# Reading the interface between a minibinder and a response regulatory domain

An exposed phenylalanine sits near the end of a helix in the target, a bacterial response regulatory domain-containing protein. Beside it lies a methionine-rich surface bordered by loops and acidic side chains. This ranked series of variants shows how a 92-residue minibinder meets that site. Every structure, and every gain or loss in binding, is a computational estimate and not a measurement.

Target sequence: MTFKNMLKKILIADDDPGIVDAVEMMLNFYGYDVSSTYDGRDALKLSGEELPDLFLLDIWMSGVDGRDICRQLKGNEHTRNIPVLMISASNDIDASARHAGADDFMTKPFDMQQLIDKIENLLDAQQSPAVSLA

Starting binder sequence: SPLSEFEKKFIERIIEELEKQVNELKGEGREYVKLVYDIFKEYGKTKTAEEIMRIVLEKYGKDFIERVLEIFADNGNYNLFYIIRFLKKKVQ

Predicted starting complex, target first:
């Protein structure tokens, strides 16, 4: 790729329209290509070029447990290496999000700059590790 | 200096959401939000959202902005809550 800033793709799954709207607006402003859904199960339907470079998942979405979505993404060869950042209204479930395979976690209400920084860190970390396995 | 396409879209969305709230809110809450809307509307074609928020802070002060954030939270307007809180932190 000749341009480092070719748009990275982020999928937001959260059933709160205000949060989705705010995050989409901010990430678009920072140059990301953002898709959104109110239903986390939509993340499991993506394939090929539809796949994002990062999943941003709320833990509870209209009866859908984002931790179950995360486990399925991490169990699938096509998505297991895509970072998952989970957000939740409660600190109590931090450990369970990590157990489900989440790469990082954040609580609501969150600091928008901190969210952007975590996304950048996760996307930068993804660039290197594939060659270090020997 | 000219605004980027990203900045224009960002400001347009903020103005749209503020206008919705001005049309839906009543009483004192509406008055607070309208003051913010008026400044975004006045400068939205020539200044960044950060610069506009700095004008809001200079004109009305920190307590005013905290009251605006409370109004958004109390009414479930979480998009404006997060956006305005972000801008407030950038300009302080």
């Amino acid at each position: 790729m000749t341009f480092k800033n070719m748009l990275k793709k982020i999928l937001i799954a959260d059933d709160d329209p205000g949060i989705v709207d705010a995050v989409e607006m901010m990430l678009n402003f920072y140059g990301y290509d953002v898709s959104s859904t109110y239903d986390g199960r939509d993340a499991l339907k993506l394939s090929g070029e539809e796949l994002p470079d990062l999943f941003l998942l709320d833990i509870w979405m209209s009866g859908v447990d984002g931790r179950d979505i995360c486990r399925q993404l991490k169990g699938n060869e096509h998505t297991r290496n895509i970072p998952v950042l989970m957000i939740s209204a409660s600190n109590d479930i931090d450990a369970s999000a990590r157990h489900a395979g989440a790469d990082d976690f954040m609580t609501k209400p969150f600091d928008m700059q901190q969210l952007i920084d975590k996304i950048e860190n996760l996307l930068d970390a993804q660039q290197s590790p594939a060659v270090s396995l020997a | 200096s000219p605004l980027s396409e990203f900045e224009k879209k960002f400001i347009e969305r903020i103005i749209e959401e503020l206008e919705k709230q001005v049309n839906e809110l009543k009483g004192e809450g509406r008055e607070y939000v309208k003051l913010v809307y008026d400044i975004f509307k006045e400068y939205g074609k020539t200044k960044t959202a950060e610069e506009i928020m700095r004008i809001v802070l200079e004109k009305y002060g920190k307590d005013f902005i905290e009251r605006v954030l409370e109004i958004f939270a109390d009414n479930g307007n979480y998009n404006l809550f997060y956006i305005i809180r972000f801008l407030k932190k950038k300009v302080q």

The binder's helix 1 lies along the target helix that carries Asp21, Met25, Met26 and that phenylalanine, Phe29. Its helix 5 meets the same helix and also the target segment from Pro109 to Gln113. In each round, a script makes mutations in the parent sequence, meaning the best binder so far.

## Helix 1 and target Phe29

Round 1 makes p.Phe6Asn in helix 1, where the binder's Phe6 rests against target Phe29 and Gly31. The variant is predicted to be a far better binder than the start, and it becomes the parent sequence. Asn6 still touches Phe29 and adds a hydrogen bond to its backbone, while binder Tyr82 loses contact with target Ile19 and its hydrogen bond to target Phe110. A small polar side chain plausibly suits the exposed backbone at this helix end.

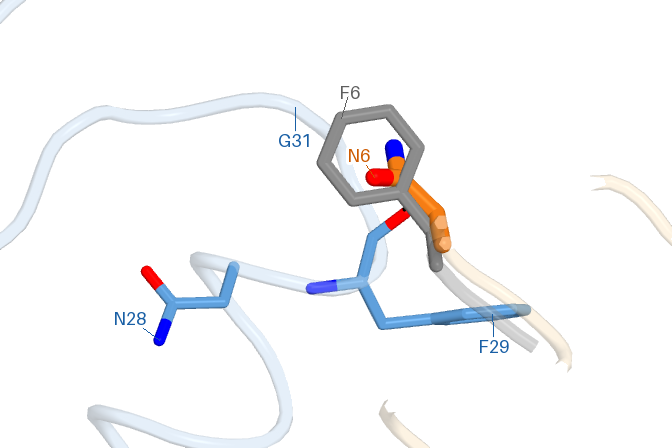
The p.Phe6Asn mutation, with the old side chain in gray, the new one in orange, and target Asn28, Phe29 and Gly31 in blue. In every panel, a dashed line is a polar contact in that particular model; the discussion ignores those that don't recur across predictions.

Round 2 combines p.Asn6Phe, which reverses that change, with p.Arg13Lys. Binder Arg13 forms a salt bridge with target Asp21 and lies against Met25. Following these mutations, the binder is modelled as binding far more weakly, and the pair is dropped. No reliable bound arrangement emerges. The reversal alone could explain the decline, so the effect of lysine is unknown.

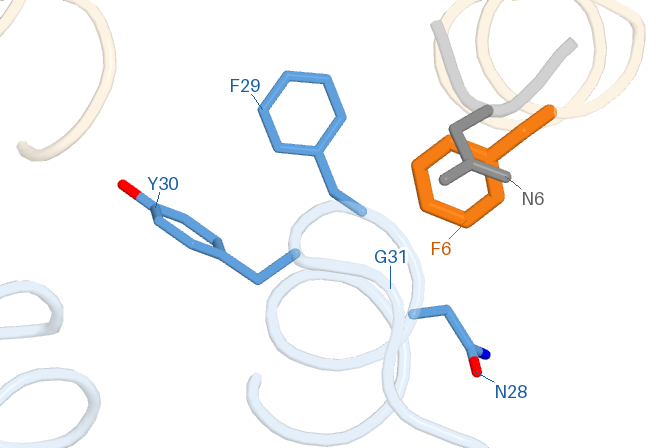
The p.Asn6Phe mutation beside target Asn28, Phe29, Tyr30 and Gly31.

## Around the target's methionines

Round 3 makes p.Tyr82Met in helix 5, replacing a ring that touches target Phe110 and Met112. The mutation is expected to weaken binding, so tyrosine stays. Met82 keeps both neighbours and also reaches target Ala22, but a flexible chain may fill this space less well than a broad, rigid ring.

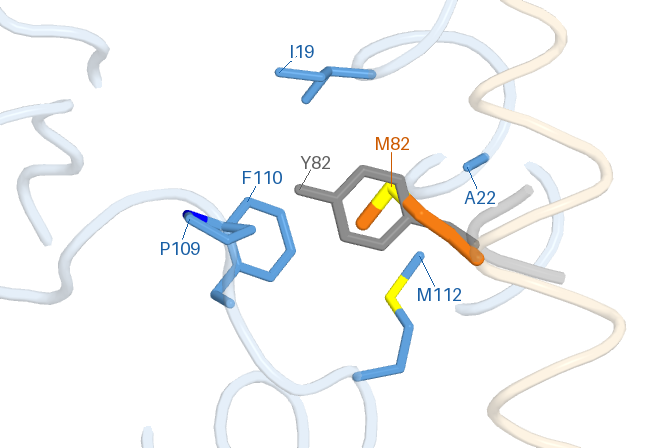
The p.Tyr82Met mutation among target Ile19, Ala22, Pro109, Phe110 and Met112.

Round 4 makes p.Arg13Met, changing the arginine that pairs with target Asp21 and leans on Met25. As a result, predicted affinity falls sharply, and the parent sequence stands. The variant cannot be placed on the target with confidence. Methionine can mimic arginine's nonpolar stem but not its charge, so the missing salt bridge is a likely cause.

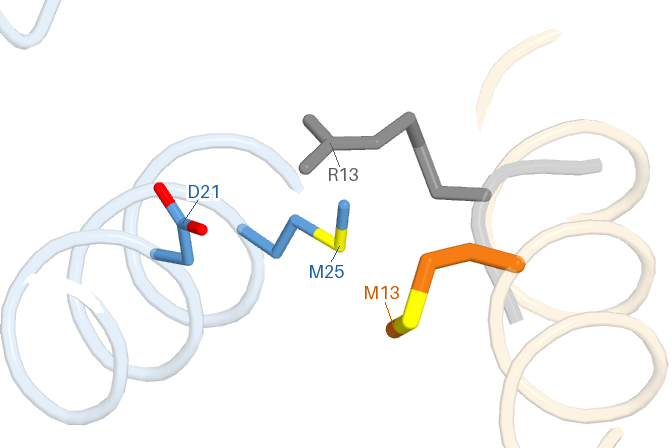
The p.Arg13Met mutation near target Asp21 and Met25.

Round 5 makes p.Phe86Leu in helix 5, where the ring sits against target Met26 and Met112. The variant is predicted to be a much worse binder than the parent sequence and is set aside. Its position on the target is uncertain. Leucine remains hydrophobic, but it may be too short to span the gap between these methionines.

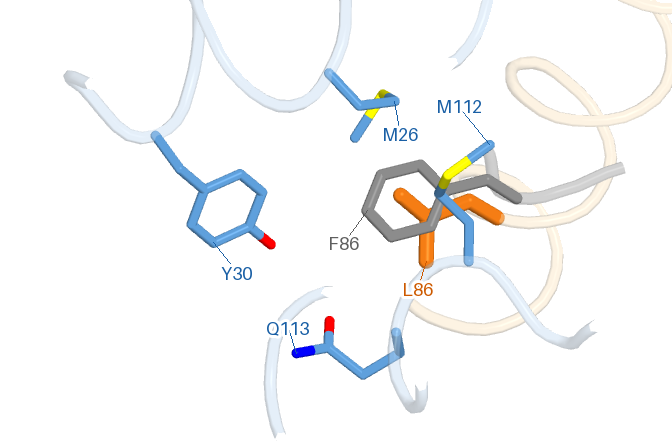
The p.Phe86Leu mutation with target Met26, Tyr30, Met112 and Gln113.

Round 6 makes p.Phe86Tyr, changing the same ring between target Met26 and Met112. Following this mutation, the binder is computed to bind more strongly, and Tyr86 is carried forward. It keeps both methionine contacts and forms a hydrogen bond with target Tyr30, while binder Tyr82 regains target Ile19. The gain probably comes from preserving the aromatic fit while placing a hydroxyl within reach of a polar partner.

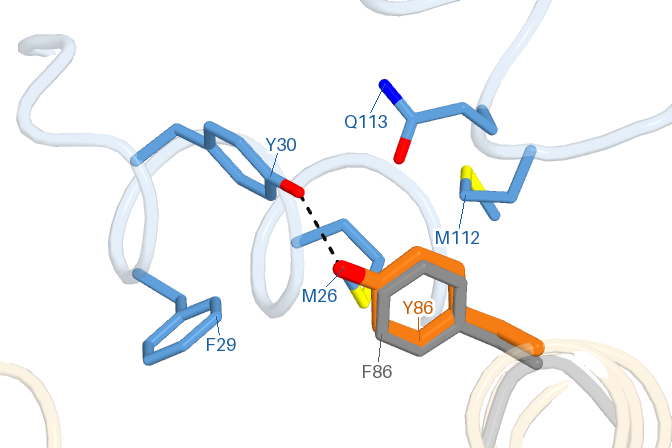
The p.Phe86Tyr mutation with target Met26, Phe29, Tyr30, Met112 and Gln113.

Round 7 makes p.Tyr82Leu. In the current parent sequence, Tyr82 touches target Ile19, Pro109, Phe110 and Met112 and forms a hydrogen bond with the Phe110 backbone. The mutation is expected to weaken binding greatly and is not kept. Leu82 reaches only target Ala22 and Met112, and binder Tyr78 loses contact with target Gly18. As with methionine, hydrophobicity seems a poor substitute for tyrosine's shape and hydroxyl.

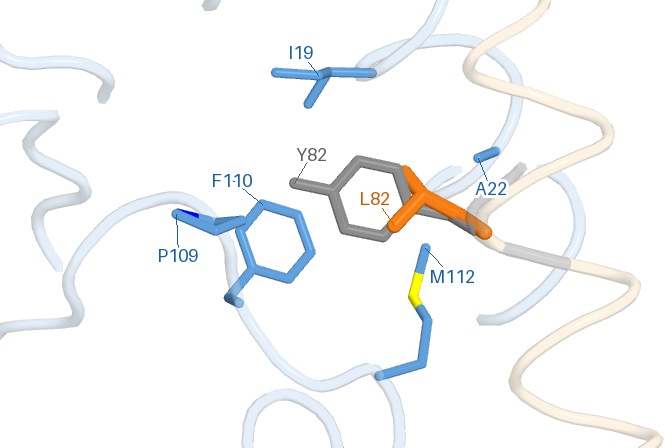
The p.Tyr82Leu mutation among target Ile19, Ala22, Pro109, Phe110 and Met112.

## Charged side chains at the rim and beyond

Round 8 makes p.Glu7Leu in helix 1, where the glutamate lies against target Phe29. As a result, computed affinity drops steeply, so Glu7 stays. The variant has no dependable placement, and the contacts do not explain why, since leucine would ordinarily suit an aromatic neighbour.

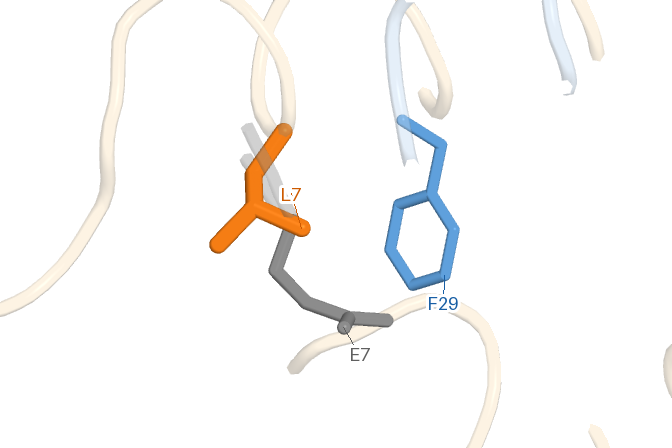
The p.Glu7Leu mutation next to target Phe29.

Round 9 pairs p.Ala73Leu with p.Arg85Ala. Binder Ala73, in helix 4, has no consistent target contact, whereas Arg85, in helix 5, forms a hydrogen bond with the backbone of target Phe110. The variant is predicted to be a far poorer binder and is discarded. Neither new residue engages the target steadily. Binder Arg13 and Asn79 lose their polar links to target Asp21, and binder Tyr82 loses target Ile19. These scattered losses suggest a shift in the binder's seating, which cannot be assigned to either mutation.

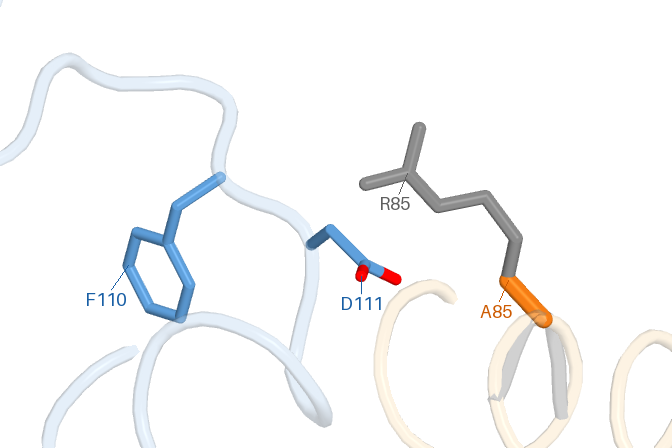
The p.Arg85Ala mutation near target Phe110 and Asp111.

Round 10 makes p.Arg85Phe alone, again replacing the arginine bonded to the target's Phe110 backbone. Following this mutation, modelled binding is much weaker, and arginine is retained. No trustworthy complex emerges. A rigid nonpolar ring may sit badly beside exposed backbone and the acidic target Asp111.

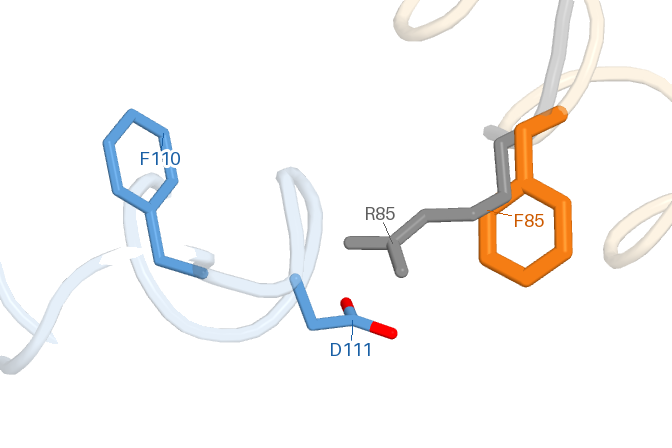
The p.Arg85Phe mutation near target Phe110 and Asp111.

Round 11 makes p.Lys89Ile, one turn along helix 5, where lysine forms a salt bridge with target Asp111. The mutation is expected to weaken binding, so Lys89 remains. Ile89 makes no lasting target contact, and losing the charge pair is the likely cost. Binder Asn6 regains its hydrogen bond to target Phe29, which evidently comes and goes between models.

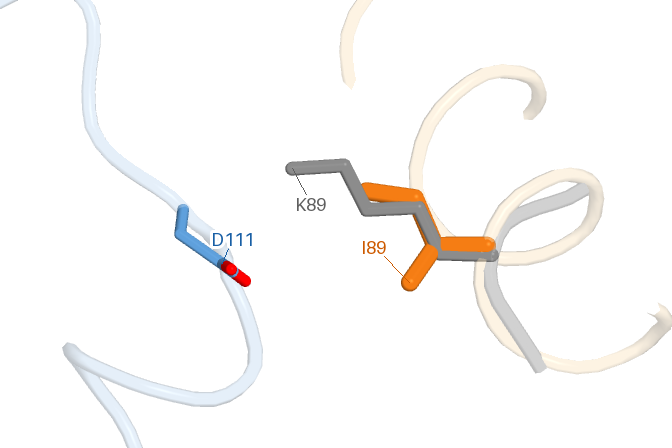
The p.Lys89Ile mutation opposite target Asp111.

Round 12 makes p.Glu70Arg, reversing a charge in helix 4 at a position with no regular target contact. As a result, predicted affinity decreases, and the parent sequence is unchanged. Arg70 also stays clear of the target, so the contacts offer no explanation.

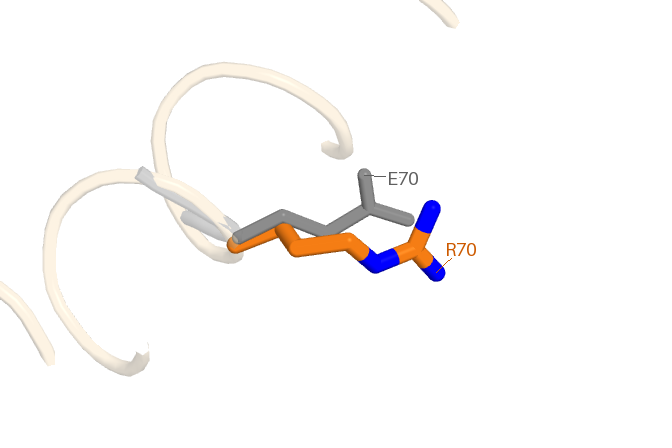
The p.Glu70Arg mutation, with no target residue close enough to be drawn.

## Helix 5 beside target Pro109 and Gly18

Round 13 makes p.Phe81Trp, at a helix 5 position with no stable target contact. The variant is predicted to be a better binder than the parent sequence and takes its place. Trp81 reaches target Pro109, and the gain probably reflects the favorable fit of a larger aromatic face against a proline ring. Binder Arg85 loses its hydrogen bond to target Phe110, suggesting that this bond itself is dispensable.

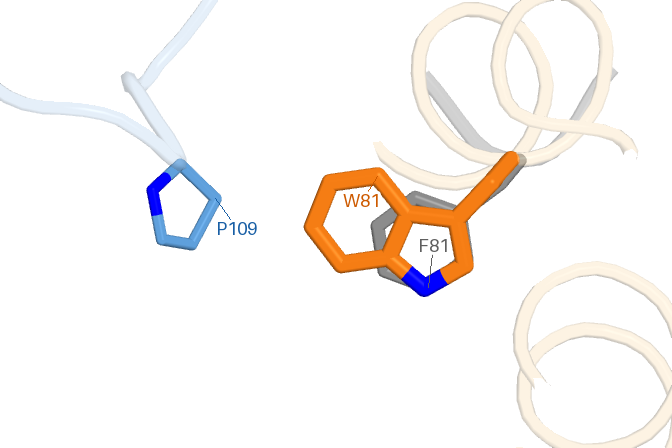
The p.Phe81Trp mutation beside target Pro109.

Round 14 makes p.Tyr78Phe, removing the hydroxyl from a ring that lies over target Gly18. Following this mutation, the binder is modelled as binding more weakly, and the change is dropped. Phe78 only grazes target Gly18 and Ala22, and binder Asn79 loses contact with Ala22. Glycine offers no side chain to grip, so a close approach may matter here, and phenylalanine appears to sit more loosely.

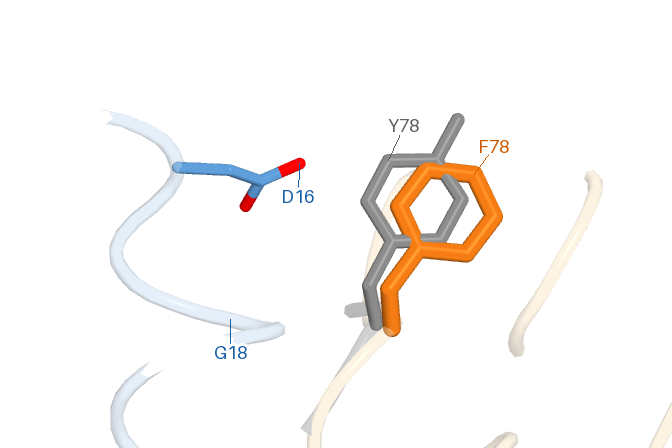
The p.Tyr78Phe mutation near target Asp16 and Gly18.

## The hydrophobic centre and its flanks

Round 15 combines p.Ile83Asn with p.Tyr86Ile in helix 5. Ile83 nestles against target Ala22, Met25 and Met26, while Tyr86 touches target Met26 and Met112 and bonds to Tyr30. The pair is expected to weaken binding severely and is rejected. The bound arrangement is uncertain. Placing an amide on a nonpolar patch and removing an aromatic ring could each be costly, but this round cannot separate them.

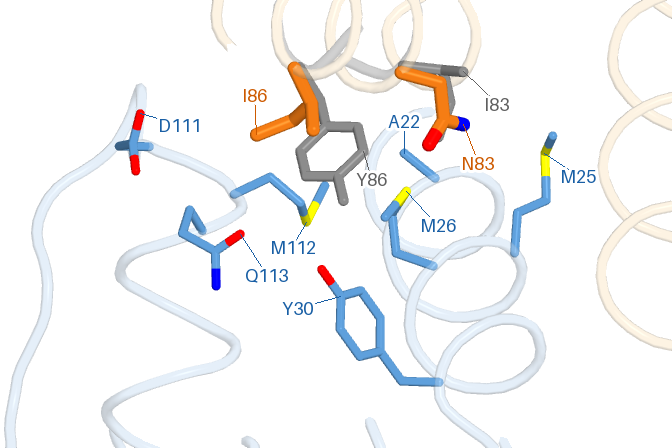
The p.Ile83Asn and p.Tyr86Ile variant laid onto the earlier design's pose, with target residues including Ala22, Met25, Met26, Tyr30 and Met112.

Round 16 makes p.Phe10Met in helix 1, where the ring contacts target Met25, Met26 and Phe29. As a result, computed affinity falls a long way, and Phe10 is kept. Met10 touches the same residues, so the contacts alone do not explain the loss. A flat ring may fit this surface more snugly and give up less freedom on binding.

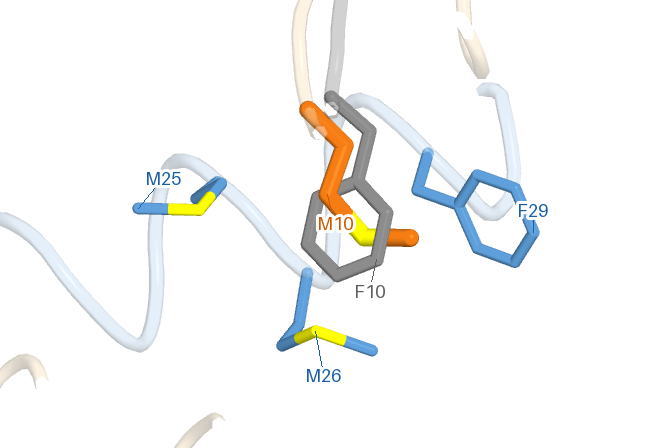
The p.Phe10Met mutation against target Met25, Met26 and Phe29.

Round 17 makes p.Tyr82Asp. The tyrosine now contacts target Ile19, Ala22, Pro109, Phe110 and Met112 and bonds to the Phe110 backbone. The variant is predicted to be a far worse binder and goes no further. It finds no convincing position on the target. Aspartate lacks the ring, like the other replacements here, and probably also pays for bringing a charge into nonpolar surroundings.

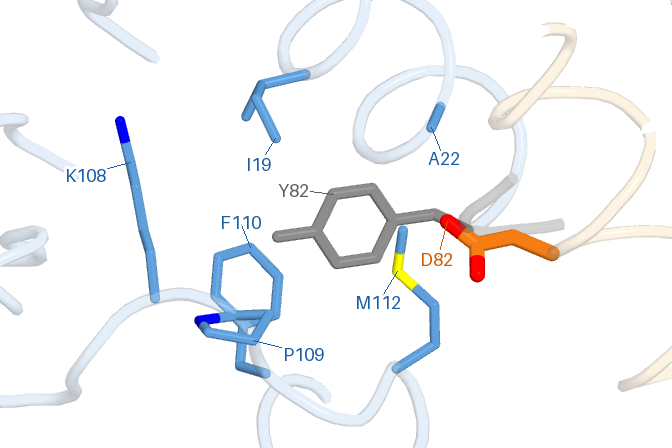
The p.Tyr82Asp mutation among target Ile19, Ala22, Lys108, Pro109, Phe110 and Met112.

Round 18 joins p.Glu7Leu with p.Arg85Lys. Glu7 rests on target Phe29, and Arg85 now only brushes target Phe110 and Asp111. Following these mutations, predicted binding is far weaker, and neither is kept. The complex cannot be modelled reliably. Because p.Glu7Leu alone behaves this way in round 8, it may account for the result, leaving the effect of Lys85 unresolved.

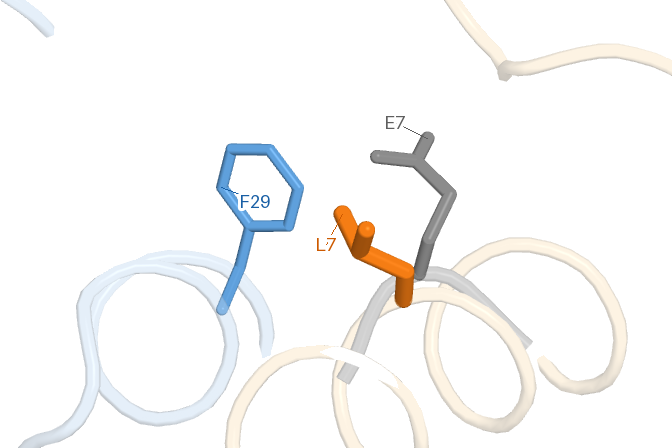
The p.Glu7Leu mutation beside target Phe29.

Round 19 combines p.Glu17Leu in helix 1 with p.Tyr78Leu in helix 5. Glu17 sits near target Asp21, which is also negatively charged, and Tyr78 covers target Gly18. The pair is expected to improve binding, and both mutations are kept. Leu17 touches target Met25, while Leu78 maintains the Gly18 contact. Exchanging charge repulsion for a hydrophobic contact is a plausible benefit, but neither mutation is tested alone, so the gain belongs to the pair.

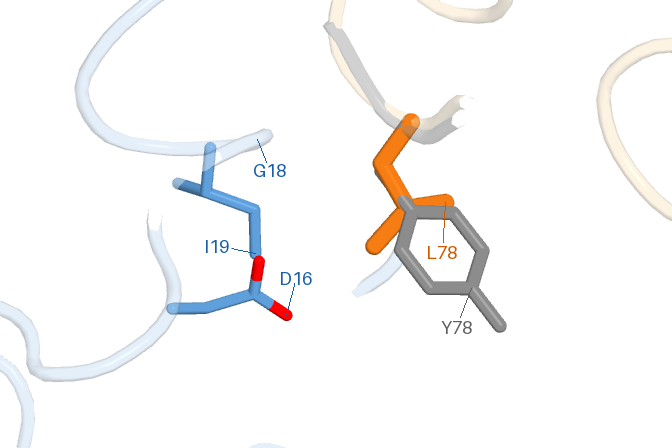
The p.Tyr78Leu mutation near target Asp16, Gly18 and Ile19.

## The interface as a whole

The round 19 variant ranks best overall, carrying p.Phe6Asn, p.Glu17Leu, p.Tyr78Leu, p.Phe81Trp and p.Phe86Tyr. It is predicted to bind far better than the start, and its interface is modelled with confidence.

Final binder sequence: SPLSENEKKFIERIIELLEKQVNELKGEGREYVKLVYDIFKEYGKTKTAEEIMRIVLEKYGKDFIERVLEIFADNGNLNLWYIIRYLKKKVQ

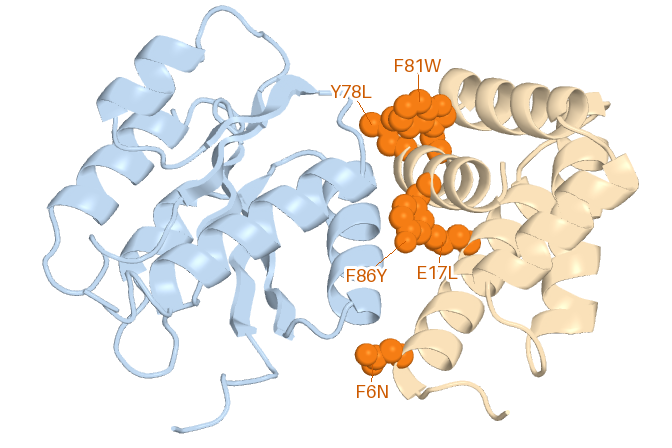
The final complex, with the target in pale blue, the binder in pale orange, and side chains that differ from the start as orange spheres.

At the centre, the predictions favor aromatic side chains: binder Phe10 against target Met25, Met26 and Phe29, binder Tyr82 between target Ile19 and the Phe110 loop, and binder Tyr86 across target Met26 and Met112. Both tyrosines also find hydrogen bond partners. Binder Trp81 extends this surface to target Pro109, and binder Ile83 covers the target's Ala22 patch, although its contribution is never isolated.

At the rim, they favor positive charges facing the target's aspartates, with binder Arg13 opposite Asp21 and binder Lys89 opposite Asp111. They also prefer the small, polar Asn6 to phenylalanine, though its hydrogen bond is absent from the final model, and they favor Leu17 and Leu78 as a pair. Binder Asn79 and Lys90 form hydrogen bonds with target Asp21 and Gln113, respectively, but are never varied.

The predictions argue against nonaromatic residues at binder positions 10, 82 and 86, phenylalanine at 78 and arginine at 70. They also disfavor hydrophobic replacements for binder Glu7, Arg13, Arg85 and Lys89. Overall, they favor a binder that lays broad rings across the target's methionines and keeps polar, suitably charged side chains around them.